User: What is the target, and where does the binder sit?

Advisor: It is a cation-binding protein from Flavobacteriaceae. The site is a mostly helical surface, rich in lysine and arginine, with several glutamates among them. Every structure and binding effect discussed here is computed, not measured.

User: The target sequence is: MNKFEPMNTNDTDKADYERHLEQVTELLGKEYNEALQLCRIIREGIRLNIPLQRIKNYTDWYYNSRLALHLKKESEYIFPILGDDHELIKKALTKQRRLKRLFEENDQIEKSLNRIEEKLERLIRINEKSILNEVKKCATLEQLKQIEKVYHKNRITEEWNDVFWHN

The starting minibinder is: LSWEALFFDPDFDPDSDAPYQLDDVPFTEEEMRRLAAGDRGALRAAYERLYAVAREKLPGLSEDELVRVAAAALQSVRRRAQYQV

In the model, do the binder changes Arg80→Tyr and Tyr83→Arg tighten or loosen the complex?

Advisor: They loosen the modelled complex, and no reliable pose emerges. Binder Tyr83 originally rests against target Arg43, while Arg80 grazes target Asn114. A new arginine might repel Arg43, but the two changes cannot be separated. The starting design remains the current lead.

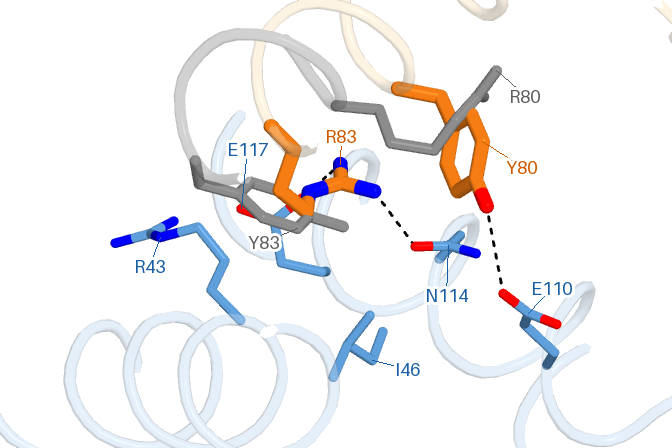
Arg80→Tyr and Tyr83→Arg near target Arg43 and Asn114, with old side chains gray, new ones orange and target residues blue. In every panel, a dashed line is a polar contact in that particular model; the discussion ignores those that don't recur across predictions.

User: Arg79→Asp with Gln84→Asn: gain, loss or wash?

Advisor: A large predicted loss, with the binder's placement uncertain. Binder Arg79 forms salt bridges with target Glu117 and Glu121 and lies against Glu118, so aspartate would probably meet repulsion. Gln84 has no stable contact to lose.

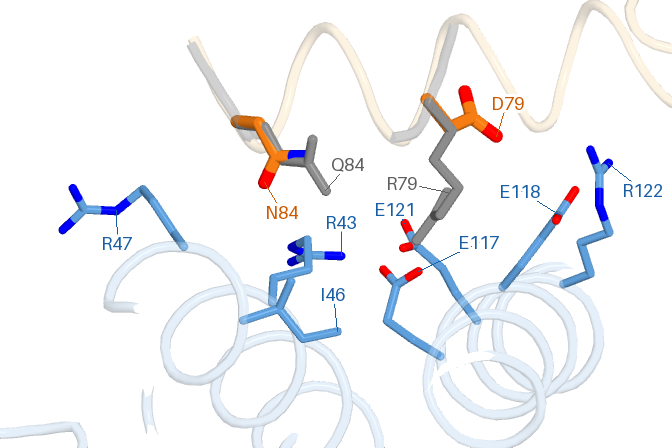
Arg79→Asp and Gln84→Asn laid onto the earlier pose, near target Arg43, Glu117 and Glu121.

User: Are Ser76→Tyr and Arg79→Tyr likely to hurt the interaction?

Advisor: Yes, badly, according to the model, which finds no dependable arrangement. Binder Ser76 hydrogen-bonds to target Glu118. Two bulky rings may crowd this patch, besides removing Arg79's salt bridges.

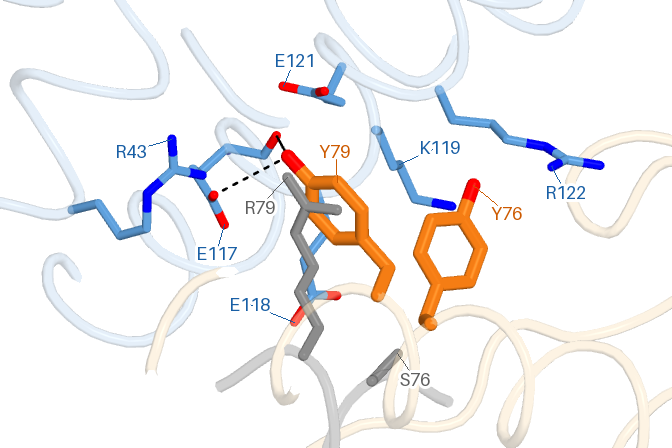
Ser76→Tyr and Arg79→Tyr near target Glu117, Glu118 and Glu121.

User: If the current lead acquires Asp13→Phe and Arg79→Ala, which way does binding move?

Advisor: Sharply downward, most likely, and the pose becomes uncertain. Binder Asp13, in a loop, pairs with target Lys95. Neither replacement can form a salt bridge, so this step plausibly weakens two separate anchors.

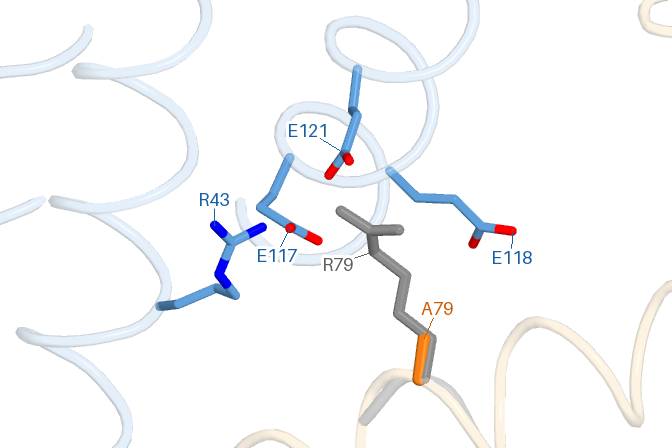
Arg79→Ala laid onto the earlier pose, near target Glu117, Glu118 and Glu121.

User: Do Arg79→His and Gln84→Arg tighten or loosen the complex?

Advisor: They tighten it in the model. Binder His79 gives up arginine's salt bridges but hydrogen-bonds to target Glu117, nestles against Glu117 and Glu118, and avoids the like-charge encounter with Arg43. Binder Arg84 gains a salt bridge to target Glu110 and a hydrogen bond to Asn114. Either could contribute, and both carry forward in the new current lead.

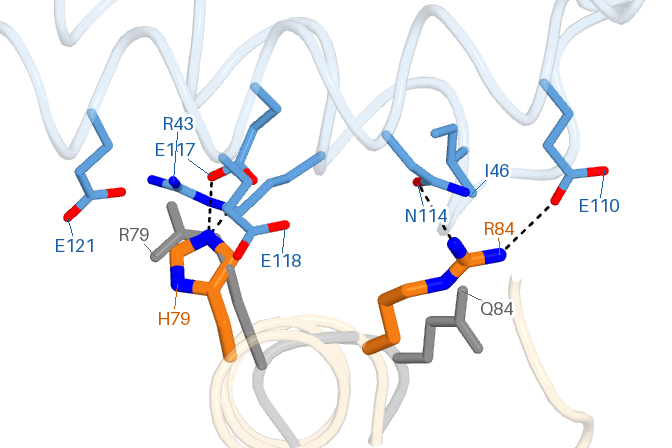
Arg79→His and Gln84→Arg near target Glu110, Asn114, Glu117 and Glu118.

User: Is Asp23→Trp with Asp24→Tyr a gain, a loss or a wash?

Advisor: A large predicted loss. Binder residue 23 trades its salt bridge with target Lys111 for contact with Asn114 and Arg115, while Tyr24, replacing a free aspartate, only brushes target Glu110. The binder shifts: its Phe12 and Asp13 engage target Arg122, but Pro14 leaves that residue and Asp15 loses contacts with target Lys95 and Lys119. Neither change is kept.

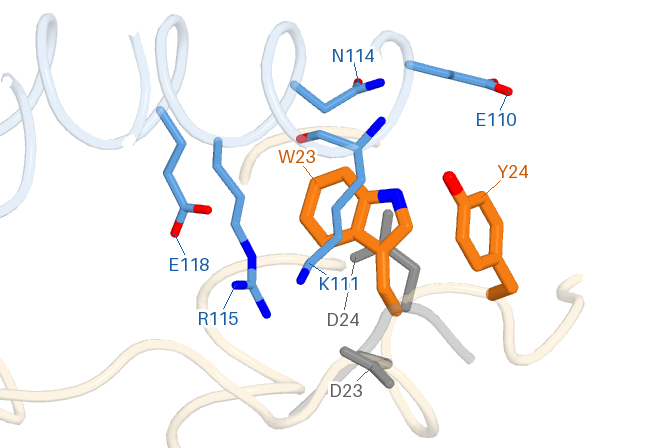
Asp23→Trp and Asp24→Tyr near target Glu110, Asn114 and Arg115.

User: Would Asp23→Trp with Glu29→Arg hurt?

Advisor: Yes, the prediction is far worse, with no trustworthy pose. Tryptophan cannot keep the salt bridge to target Lys111, and binder Glu29 has no lasting target contact. Which change matters is unclear.

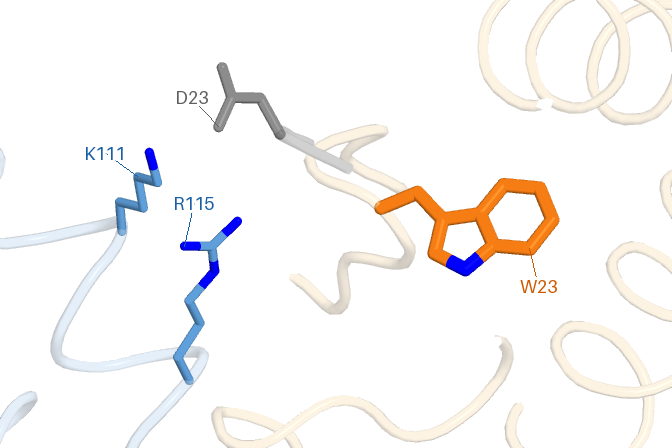
Asp23→Trp laid onto the earlier pose, near target Lys111 and Arg115.

User: Suppose the current lead takes Leu22→Arg and Arg80→Ile. Where does binding go?

Advisor: Far down, the model suggests, and it cannot place the binder securely. Binder Leu22 has a backbone hydrogen bond to target Arg115, and Arg80 leans on target Asn114. Adding positive charge near Arg115 may be unfavorable, as may shortening residue 80.

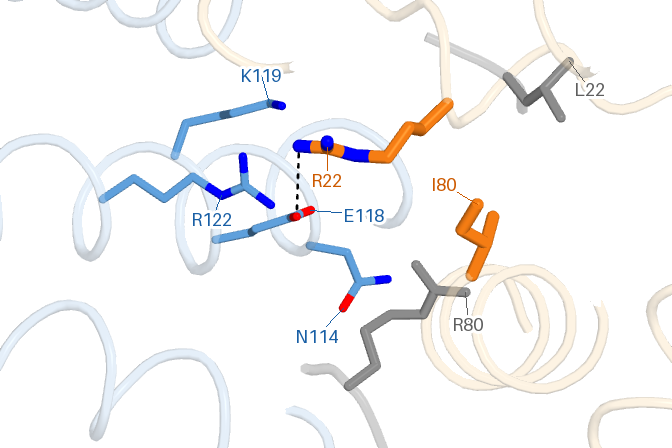
Leu22→Arg and Arg80→Ile near target Asn114, Glu118 and Lys119.

User: Is the complex tighter or looser with Asp24→Thr and Gln75→Asp?

Advisor: Looser, as modelled. Binder residue 24 stays free. Asp75 turns a faint contact with target Arg122 into a salt bridge, but sits near the like-charged Glu118. Binder Asp15 and Arg84 also lose their bridges to target Arg98 and Glu110, which may outweigh the new one.

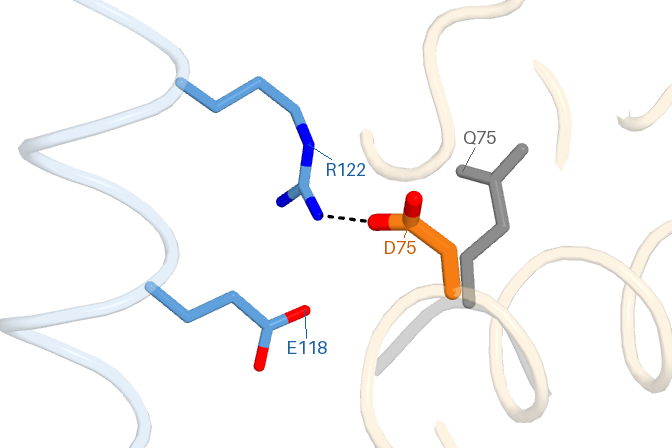
Gln75→Asp near target Glu118 and Arg122.

User: Gain, loss or wash for Glu29→Arg with His79→Arg?

Advisor: A predicted loss. Binder Arg79 recovers its bridges to target Glu117 and Glu121, but again approaches Arg43, and binder Gln21 slips off target Arg115. Residue 29 makes no stable contact either way. This hints that histidine suits position 79 better.

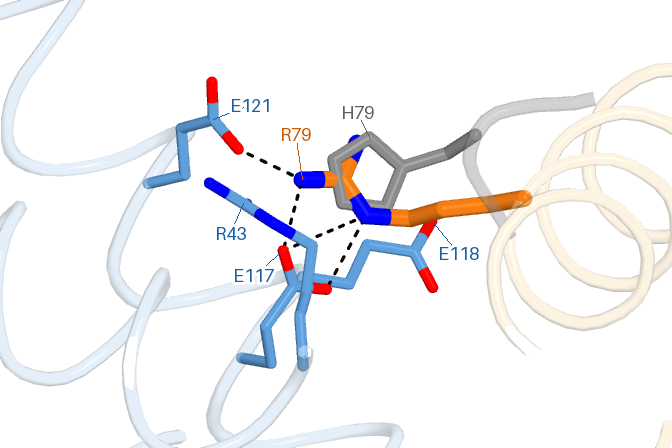
His79→Arg near target Arg43, Glu117 and Glu121.

User: Are Gly41→Ala and Gln75→Arg likely to do harm?

Advisor: No, predicted binding stays about the same. Binder residue 41 remains out of contact, and Arg75 only skims target Glu118 and Arg122. Binder Asp15 swaps target Arg98 for Arg122, and Leu22 loses its backbone bond to target Arg115. The current lead stands.

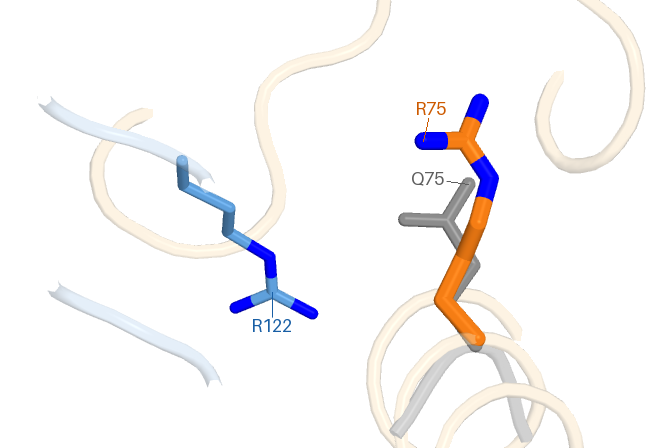
Gln75→Arg near target Arg122.

User: With His79→Glu and Arg80→Ser, which direction would binding take?

Advisor: Steeply downward in the prediction, with no settled pose. Glutamate would face target Glu117 and Glu118, probably meeting repulsion where histidine fits, and serine may be too short to preserve Arg80's contact with target Asn114.

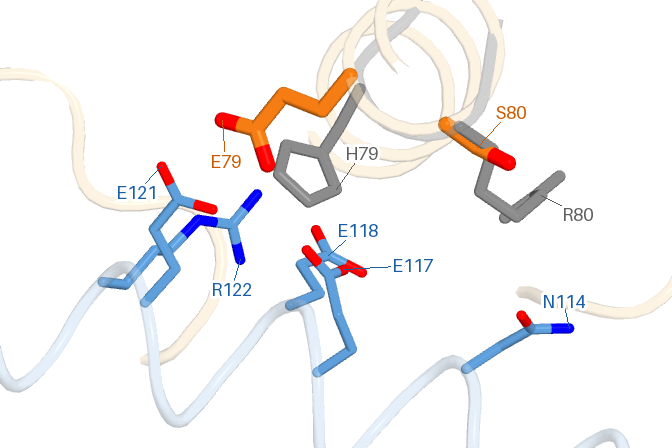
His79→Glu and Arg80→Ser laid onto the earlier pose, near target Asn114, Glu117 and Glu118.

User: Do Gln21→Val and His79→Arg strengthen or weaken the complex?

Advisor: They weaken it in the model. Binder Gln21 lies against target Arg115 and hydrogen-bonds to Lys119; the shorter, nonpolar valine does neither. Binder Leu22's backbone bond goes too, and Arg79 again pairs with the target glutamates while sitting close to Arg43.

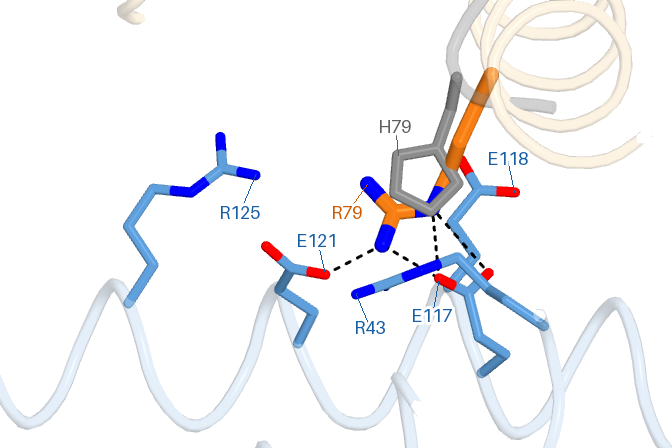
His79→Arg near target Arg43, Glu117, Glu118 and Glu121.

User: And Pro14→Leu with His79→Arg: gain, loss or wash?

Advisor: A large computed loss. Binder Pro14 sits against target Arg122, whereas leucine only grazes Arg98 and Lys119. Arg79 behaves much as before, so the steeper drop may reflect losing proline's contact or its stiffening of the loop.

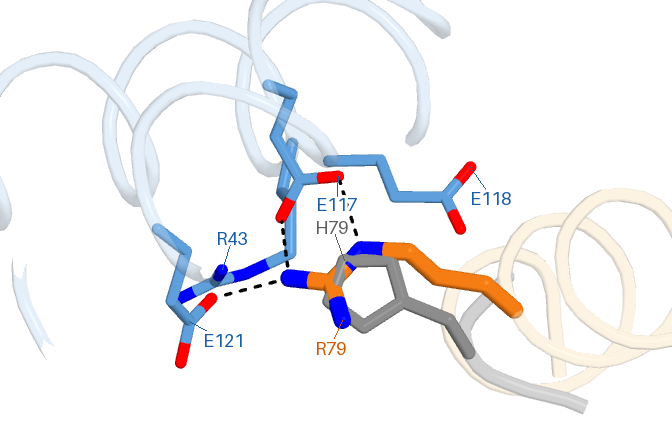
His79→Arg near target Arg43, Glu117 and Glu118.

User: Should Asp24→Glu with Ser76→Thr hurt the interaction?

Advisor: Yes, it is predicted to. Binder Thr76 keeps serine's hydrogen bond to target Glu118 and adds some packing, while Glu24 just reaches target Asn114. Binder Gln21 loses contact with target Arg115, but otherwise the contacts explain little.

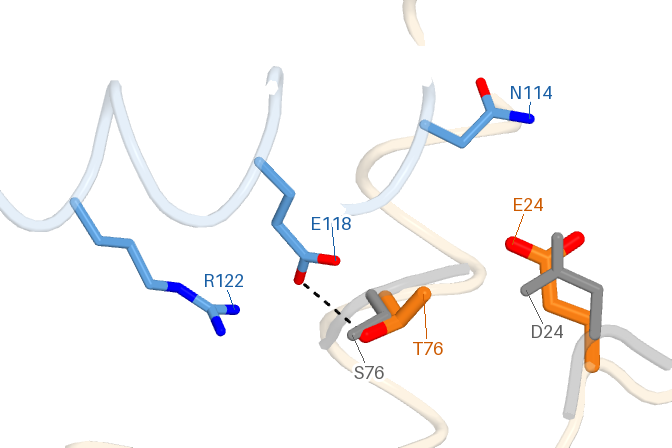
Asp24→Glu and Ser76→Thr near target Asn114 and Glu118.

User: If the current lead gains Asp23→Trp and Glu63→Arg, where does binding move?

Advisor: Strongly upward, the model predicts, making this the new current lead. Binder Trp23 gives up the salt bridge to target Lys111 and lies against Glu110 and Lys111, whose hydrocarbon stretches can cushion a ring. The pose shifts: the backbones of binder Phe12 and Ser16 hydrogen-bond to target Arg122 and Lys119, and Asp17 pairs with target Arg115, while Pro14 and Asp15 shed contacts.

Binder residue 63 has no steady target contact before or after. Since Trp23 also appears in two far worse variants, the credit belongs to the combination, and the contacts do not explain Arg63's role.

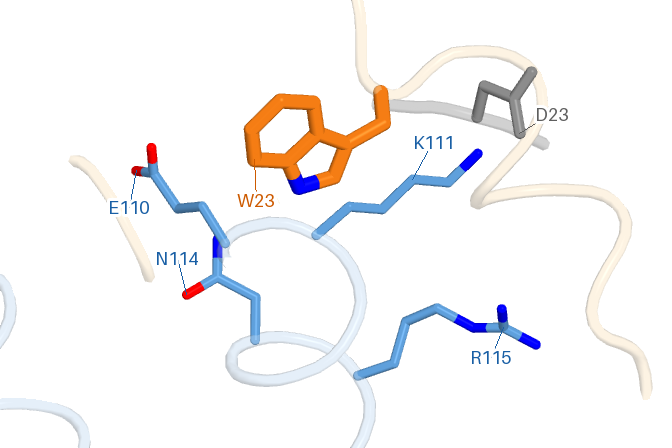
Asp23→Trp near target Glu110, Lys111 and Arg115.

User: Which design is best overall?

Advisor: That one, carrying Asp23→Trp, Glu63→Arg, Arg79→His and Gln84→Arg. Its predicted binding is far better than the start's, and its interface is modelled with confidence.

Its sequence is: LSWEALFFDPDFDPDSDAPYQLWDVPFTEEEMRRLAAGDRGALRAAYERLYAVAREKLPGLSRDELVRVAAAALQSVRHRAQYRV

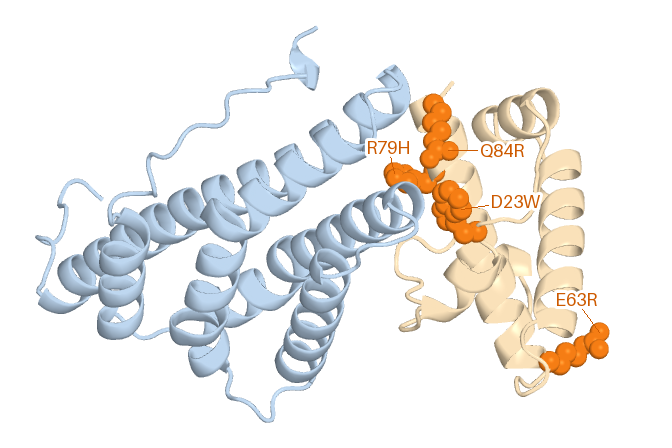
The whole final complex, with the target pale blue, the binder pale orange and side chains that differ from the start as orange spheres.

User: What does this target want from a binder?

Advisor: The predictions favor an acidic stretch facing the target's basic residues. Binder Asp11 pairs with Lys129, Asp13 with Lys95, Asp15 with Arg98, and Asp17 with Arg115 and Lys119. Nearby, aromatic rings cover long target side chains: binder Tyr20 against Arg115, Glu118 and Lys119, and Trp23 against Glu110 and Lys111, though Trp23 fares well only alongside Arg63.

On the binder's last helix, they favor a small hydrogen-bonding Ser76 at target Glu118, His79 at Glu117, a long Arg80 against Asn114, an aromatic Tyr83 against Arg43 and Ile46, and a positive Arg84 at Glu110.

Because the changes come in pairs, the cautions are inferences. Avoid acids at binder positions 75 and 79 beside the target's glutamates, bulk at 76, shorter side chains at 80, and arginine at 22, 79 or 83 near target arginines. On this mixed surface, a salt bridge seems worth having only when the neighboring charges suit it too.